The target is a B3-domain family transcription factor from Helianthus annuus.

Target sequence: MTETSSSIREPSFCRHLNRADEFIMALPSDATTKLWGVYKAPTNVLIETDDGRKFIVYISEAKGMFFLFNGWSDVITHLGIIFGSFVIFTPLDSTRFKLTYFVNGLLI

Starting nanobody, numbered sequentially along the chain: EVQLVESGGGLVQAGESLRLSCAASGSIFKFSRIGWYRQPPGKQREGVAAIYLEGGTIYAESVKGRFAISKANAKNTVYLQMNSLRPEDTAVYYCKVTDTLGDYWGQGTQVTVSS

Here is the predicted structure of the unmutated complex.
Amino acid sequence: MTETSSSIREPSFCRHLNRADEFIMALPSDATTKLWGVYKAPTNVLIETDDGRKFIVYISEAKGMFFLFNGWSDVITHLGIIFGSFVIFTPLDSTRFKLTYFVNGLLI
Amino acid sequence: EVQLVESGGGLVQAGESLRLSCAASGSIFKFSRIGWYRQPPGKQREGVAAIYLEGGTIYAESVKGRFAISKANAKNTVYLQMNSLRPEDTAVYYCKVTDTLGDYWGQGTQVTVSS
């Protein structure tokens, strides 16, 4: 599949989800640099699941790092994501991520 | 291990200010995250403000420019200055610190803003 100017095919990235990440979670710097490096980060992103659920999650910035902030804990709670597991983000474009997560040892 | 006690809440009129304090039973300034959260009536708890290592601060969009988080290392205390309060700021306010072992929450202090 060829890349287009309106759609950026960036690789998936993951985070180990610990309890410190429930309300605020740092995004890996190399992932955010690839997505937003020359441009400013968006105010919010849309997080989507394969079963069609969508969540608005707000981005905050501190000292050049970017964070999922308000809205993120709702994603964890609504989806029942297990602390201590990994979550995988697949950029669909610069403002939308597909979220993949574990339920009972199965990647969803 | 760490106990947190919030104070400074109360009933105020819209447009007024309050300063919340969170006193800790031990050193809290080595924690990776120190912050204030609130739970409005009938809603889920949400983040208000946080301090990261080296003094970075993060605010919810709804409070930017009105609220200020700070800390006093010598007093093991974190503060939330709340200016230009609105009825929508009515909530129980909690301080939280986080380390690799887990979250430590205070008991909360009620803030009620009447119109």

Every structure and binding outcome here comes from computation, not from measurement.

## Tryptophan at 103

With tryptophan in place of the binder's Asp103, predicted recognition of the target is poorer than for the starting design, our first incumbent. Asp103, in CDR3, sits close to the target's Glu22, so removing a like charge might seem helpful. Yet the variant has no reliable docking position, perhaps because the large ring is hard to accommodate.

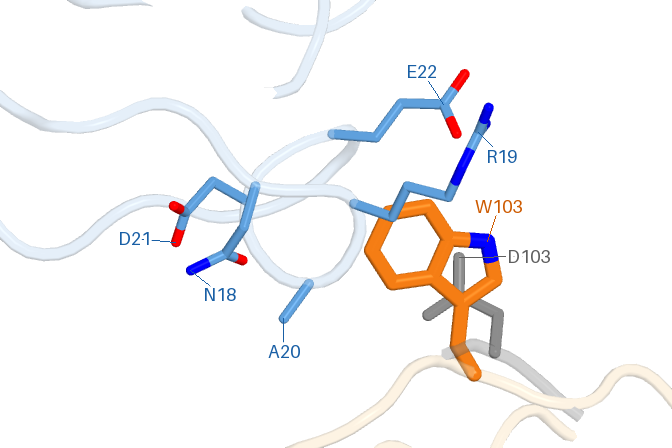
Tryptophan (orange) in place of Asp103 (gray), laid onto the incumbent's pose, with target residues Asn18 to Glu22 in blue. Throughout, dashed lines are the polar contacts of just the one model drawn; a bond that most other predictions lack is treated as absent in the text.

## Leucine at 58

The binder with leucine in place of Ile58 should bind less avidly than the incumbent. This CDR2 isoleucine packs against the target's Ile24, Ser60, Ala62, Phe67 and Phe69, a largely hydrophobic patch. Leucine is just as greasy but branches farther from the backbone, and it gives no convincing complex, suggesting that shape matters here.

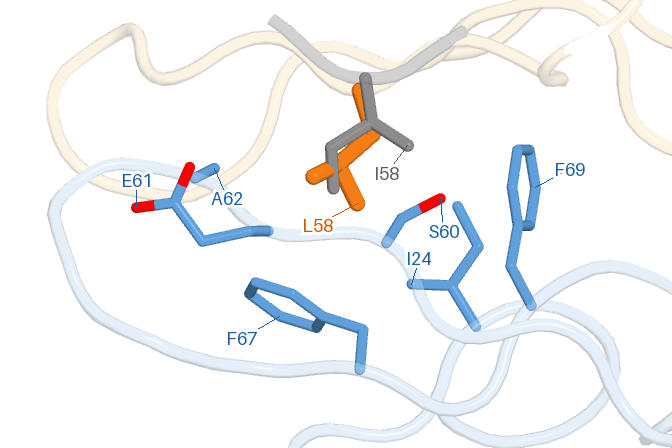
Leucine in place of Ile58, with target residues including Ile24, Phe67 and Phe69.

## Phenylalanine at 59

A design with phenylalanine in place of Tyr59 is predicted to associate about as readily as the incumbent. The CDR2 tyrosine only grazes the target's Phe69, and phenylalanine grazes Phe69 and Ser60. The hydroxyl apparently contributes little, and the incumbent stays.

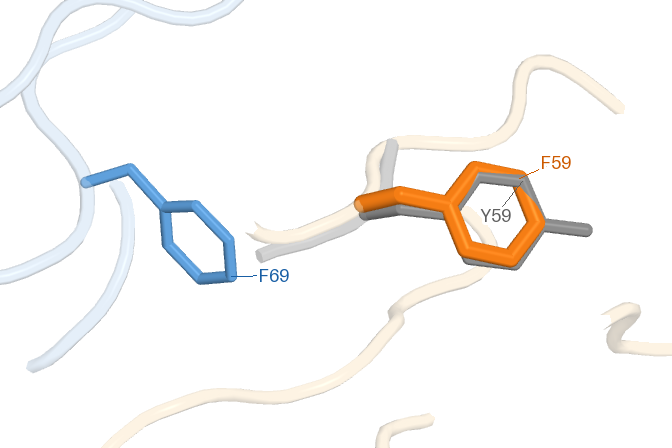
Phenylalanine in place of Tyr59, beside the target's Phe69.

## Tryptophan at 33

With tryptophan in place of Arg33, the binder roughly matches the incumbent in predicted binding. The CDR1 arginine rests on the target's Ala20 and forms a salt bridge with Asp21. Tryptophan packs against the target's Ile24 and Phe67 instead, while the binder's Ile58 loses its packing on Ala62. New hydrophobic contact seems to offset the losses, but with no net gain we keep arginine.

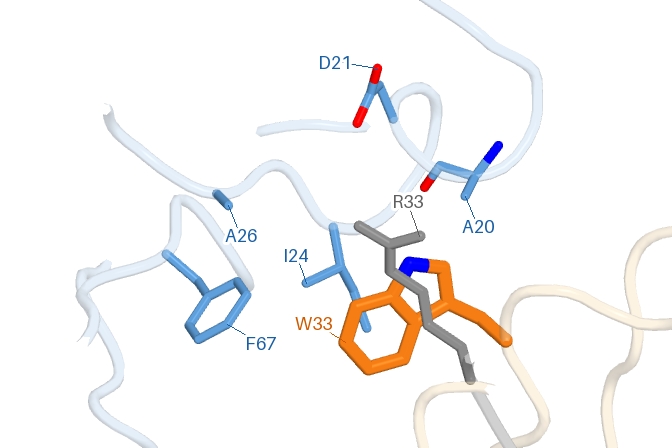
Tryptophan in place of Arg33, with the target's Ala20, Asp21, Ile24, Ala26 and Phe67.

## Aspartate at 52

Of the incumbent and a design with aspartate in place of Tyr52, the better predicted binder is the incumbent. The tyrosine, in CDR2, lies against the target's Phe67. A short, charged side chain is a poor partner for that ring, which may be why the variant finds no dependable pose.

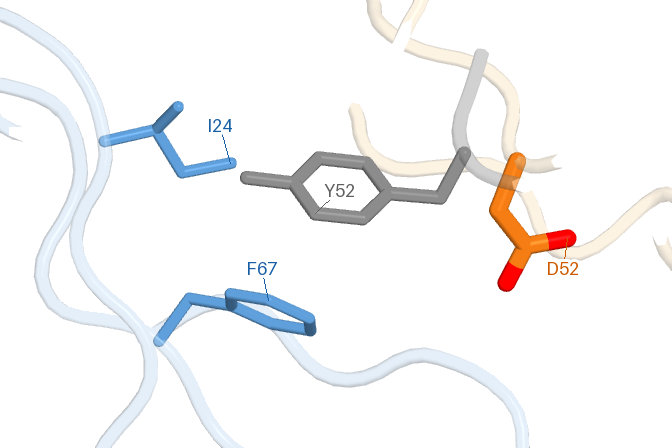
Aspartate in place of Tyr52, near the target's Ile24 and Phe67.

## Glutamine at 54

Glutamine in place of the binder's Glu54 weakens predicted binding. Glu54, in CDR2, makes a backbone hydrogen bond to the target's Lys63, whereas the variant's placement is uncertain. Glutamine could make the same bond, so the contact does not explain the result, though losing a negative charge near a lysine might.

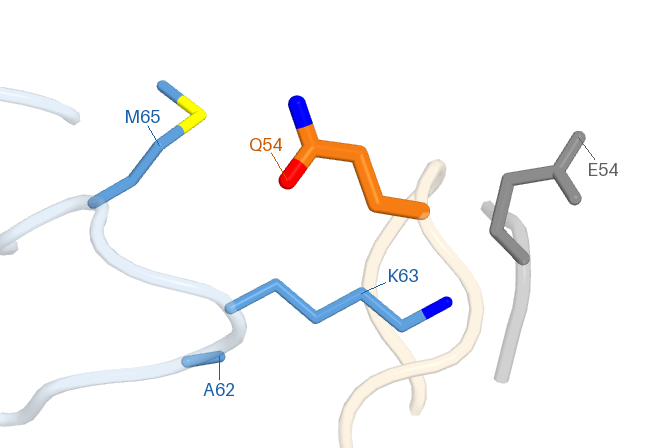
Glutamine in place of Glu54, laid onto the incumbent's pose, with the target's Ala62, Lys63 and Met65.

## Arginine at 52

In the design with arginine in place of Tyr52, computed recognition of the target is poorer. Tyrosine's packing on the target's Phe67 gives way to an unsettled complex. Arginine can stack on aromatic rings, but this patch appears to suit a neutral ring better than either charge tried.

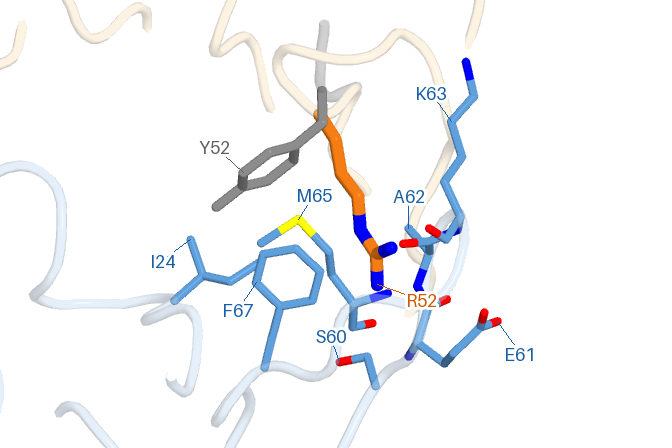
Arginine in place of Tyr52, laid onto the incumbent's pose, with target residues including Ile24, Met65 and Phe67.

## Tyrosine at 103

The binder with tyrosine in place of Asp103 is expected to bind less avidly than the incumbent. Like tryptophan, it removes the negative charge beside the target's Glu22 and leaves no trustworthy pose. Either aromatic bulk fits badly here, or the aspartate helps in some way its contacts do not reveal.

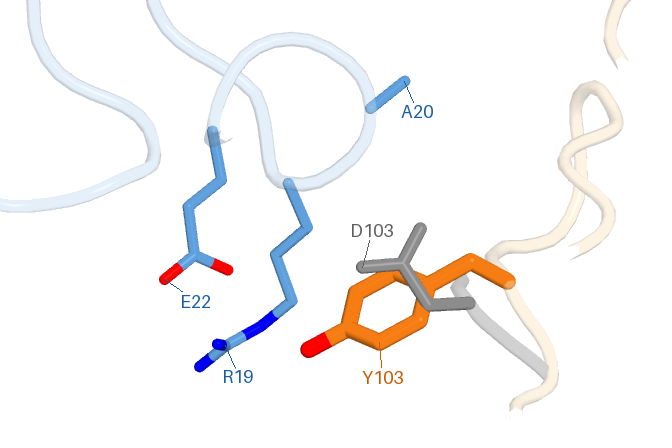
Tyrosine in place of Asp103, laid onto the incumbent's pose, with the target's Arg19, Ala20 and Glu22.

## Glycine at 52

A design with glycine in place of Tyr52 should associate less readily than the incumbent. No side chain remains to cover the target's Phe67, and docking is again uncertain. Since glycine adds neither charge nor bulk, loss of the ring is the simplest explanation common to all three replacements.

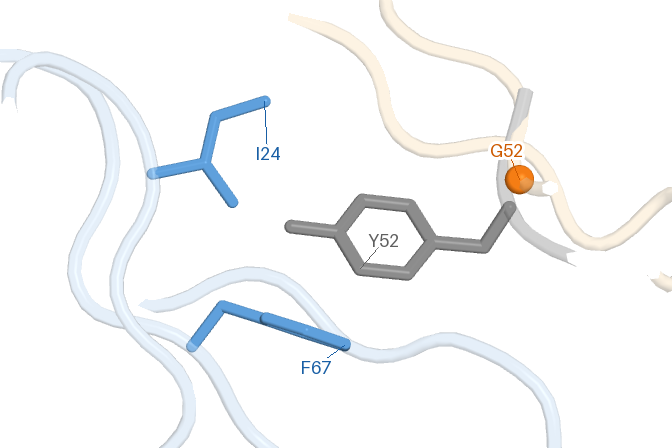
Glycine in place of Tyr52, with the target's Ile24 and Phe67.

## Glutamate at 55

With glutamate in place of Gly55, the binder outperforms the incumbent by a wide predicted margin. The CDR2 glycine only brushes the target's Lys63. Glutamate brushes Lys63 and Met65, while the binder's Glu54 loses its backbone hydrogen bond to Lys63. These contacts hardly explain so large a gain; extra negative charge near the lysine, or a less flexible loop, may contribute. This design becomes the incumbent.

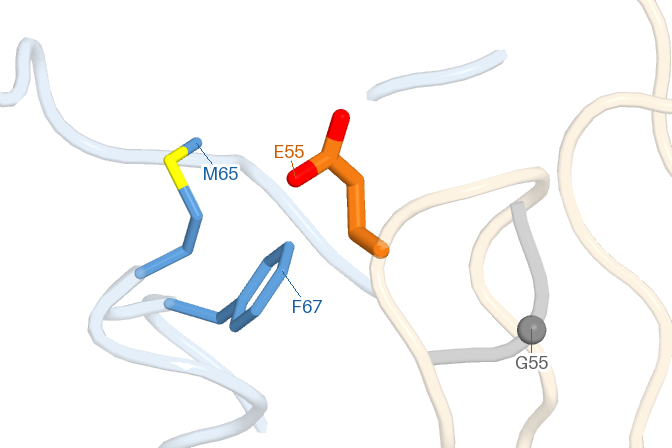
Glutamate in place of Gly55, with the old binder laid onto the new pose, near the target's Met65 and Phe67.

## Glutamine at 32

Between the new incumbent and a design with glutamine in place of Ser32, the prediction favors the incumbent. Serine, in CDR1, has no consistent contact with the target, whereas glutamine reaches its Ala20. The added contact does not account for the decline, although a methyl group offers a polar amide little.

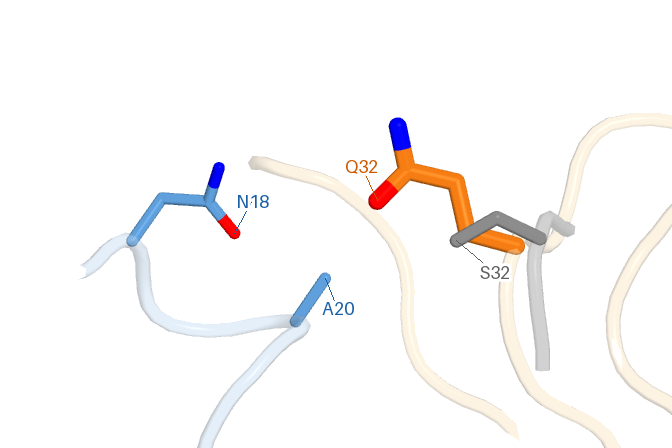
Glutamine in place of Ser32, with the target's Asn18 and Ala20.

## Isoleucine at 33

Isoleucine in place of the binder's Arg33 greatly weakens predicted binding. In this incumbent, arginine packs on the target's Ala20, pairs with Asp21, and hydrogen-bonds to the backbones of Ala20 and Ile24. Isoleucine makes only glancing contact with Ile24. It apparently gives up the polar network without supplying the compensating packing that tryptophan did.

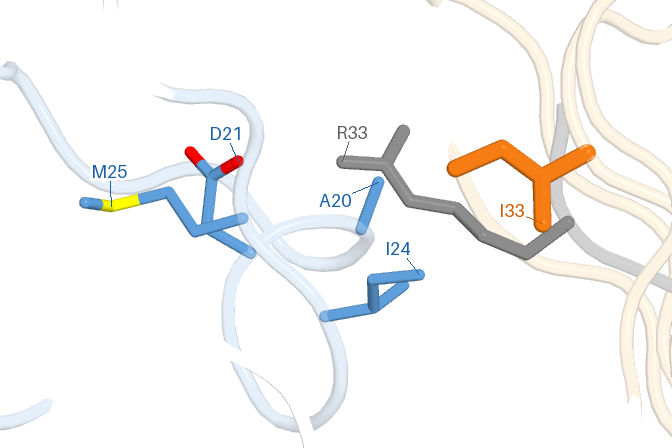
Isoleucine in place of Arg33, with the target's Ala20, Asp21, Ile24 and Met25.

## Tyrosine at 56

With tyrosine in place of Gly56, predicted recognition of the target is far better. The CDR2 glycine scarcely reaches the target's Ala62 and Lys63, while tyrosine packs against both, as well as Met65 and Phe67. Elsewhere, the binder's Tyr52 gains packing on the target's Ala26, and Tyr59 gains a backbone hydrogen bond to Ser60. The ring probably covers unused nonpolar surface and helps seat the whole loop. The new incumbent carries Glu55 and Tyr56.

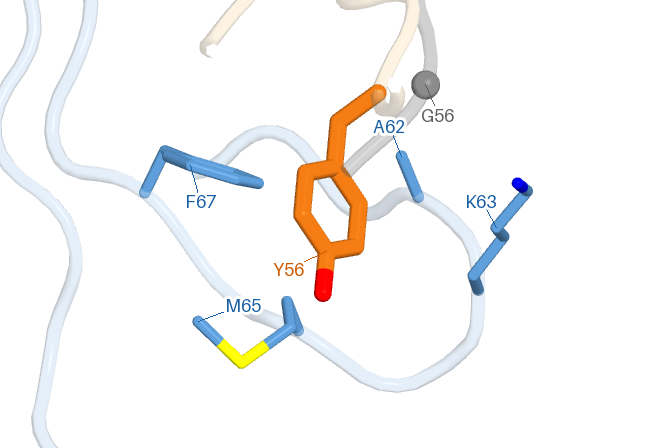
Tyrosine in place of Gly56, with the target's Ala62, Lys63, Met65 and Phe67.

## Isoleucine at 33, alongside Tyr56

On this background, the binder with isoleucine in place of Arg33 should bind less avidly than the incumbent. Isoleucine now packs on the target's Ala20 and Ile24, and the binder's Thr98 picks up Arg19. That may be why the penalty is smaller than before, but it seems not to repay the lost salt bridge to Asp21 and hydrogen bond to Ala20's backbone.

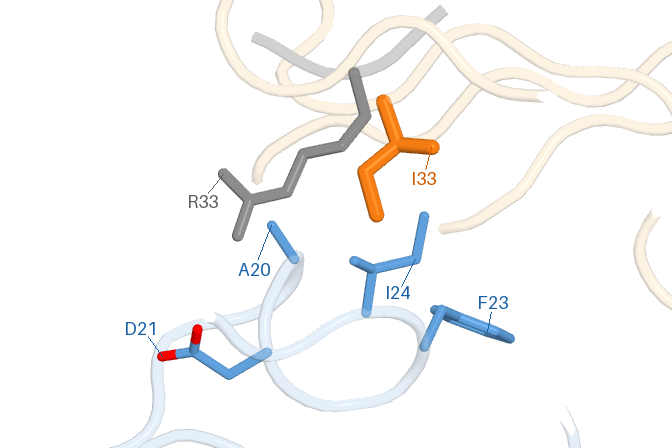
Isoleucine in place of Arg33 in the Tyr56 design, with the target's Ala20, Asp21, Phe23 and Ile24.

## Isoleucine at 32

A design with isoleucine in place of Ser32 is modelled to associate about as readily as the incumbent. Serine now skims the target's Ala20, and isoleucine packs against it. As with glutamine, reaching that alanine from here brings no advantage, so we keep serine.

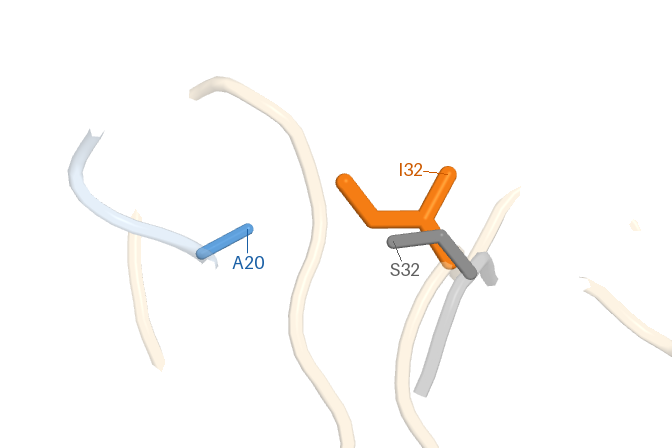
Isoleucine in place of Ser32, beside the target's Ala20.

## Serine at 59

With serine in place of Tyr59, the binder underperforms the incumbent in predicted binding. Tyrosine's backbone hydrogen bond to the target's Ser60 is lost, leaving faint contact with Ser60 and Phe69. Since phenylalanine was tolerated earlier, the ring may help hold this stretch of backbone in position.

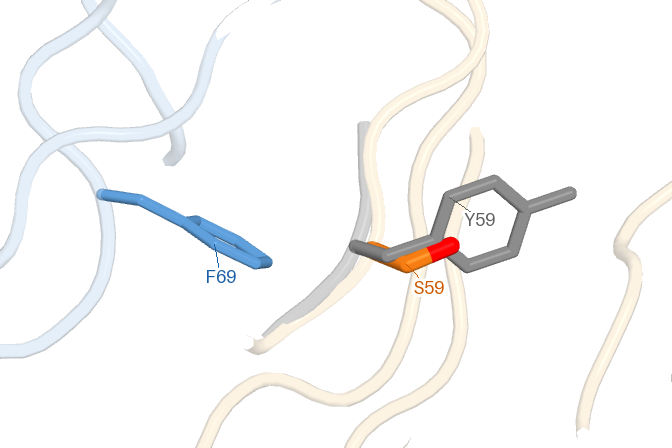
Serine in place of Tyr59, near the target's Phe69.

## Isoleucine at 56

Of the incumbent and a design with isoleucine in place of Tyr56, the incumbent is the better predicted binder. Isoleucine keeps the packing on the target's Phe67 but loses that on Ala62, Lys63 and Met65. A backbone hydrogen bond that the incumbent's Glu55 makes to Lys63 also disappears. The change suggests that the ring's breadth matters, beyond hydrophobicity alone.

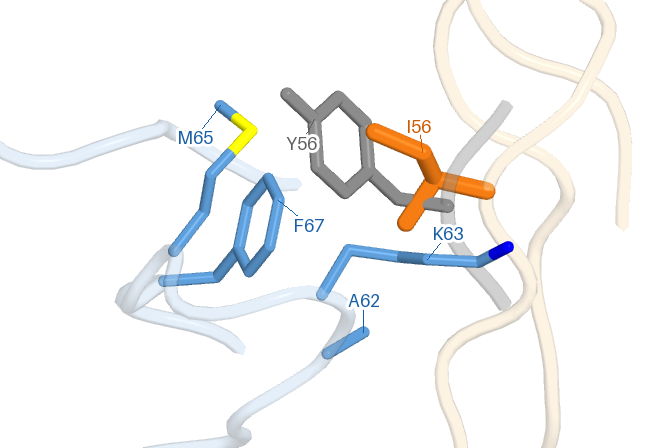
Isoleucine in place of Tyr56, with the target's Ala62, Lys63, Met65 and Phe67.

## Tyrosine at 58

Tyrosine in place of the binder's Ile58 sharply weakens predicted binding. Isoleucine sits against the target's Ser60, Phe67 and Phe69, whereas tyrosine yields no credible complex. Together with the leucine result, this suggests a closely fitted site that tolerates little change of shape.

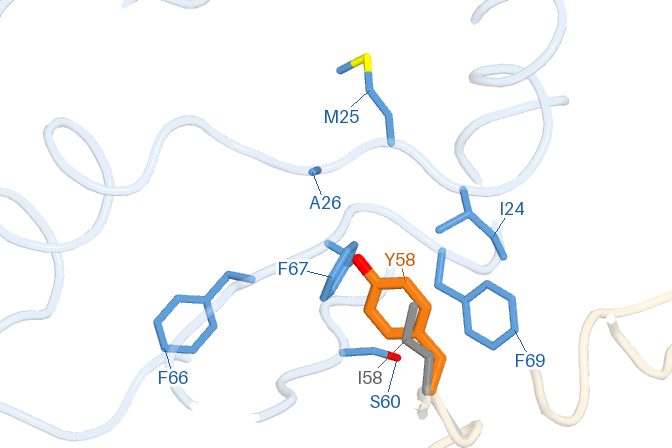
Tyrosine in place of Ile58, laid onto the incumbent's pose, with target residues including Ser60, Phe67 and Phe69.

## What the target asks of a binder

The best design overall has glutamate in place of Gly55 and tyrosine in place of Gly56. It docks confidently and is predicted to bind far better than the start.

Final sequence: EVQLVESGGGLVQAGESLRLSCAASGSIFKFSRIGWYRQPPGKQREGVAAIYLEEYTIYAESVKGRFAISKANAKNTVYLQMNSLRPEDTAVYYCKVTDTLGDYWGQGTQVTVSS

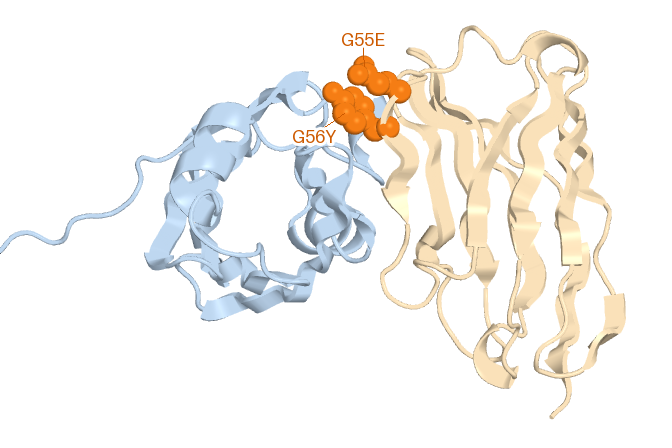
The whole final complex, with the target in pale blue, the binder in pale orange, and Glu55 and Tyr56 as orange spheres.

The predictions favor a binder whose CDR2 covers the hydrophobic surface around the target's Phe67, using tyrosine at 52 and 56 and isoleucine at 58. They also favor glutamates at 54 and 55, near the target's Lys63, and an aromatic ring at 59, where the backbone bonds to Ser60.

At binder position 33 they favor arginine, which engages the target's Ala20 and Asp21, although tryptophan does about as well on the starting background. The binder's Tyr37 and Lys96 against Phe23, Thr98 against Ala20, and Gly47 bonded to Asn70 complete the interface, but are untested.

The changes to avoid, on these predictions, are removing the rings at 52, 56 or 59, reshaping Ile58, and putting isoleucine at 33 or glutamine at 32 or 54. Aspartate is also favored over the aromatic residues tried at 103, despite the like charge of the target's Glu22 nearby.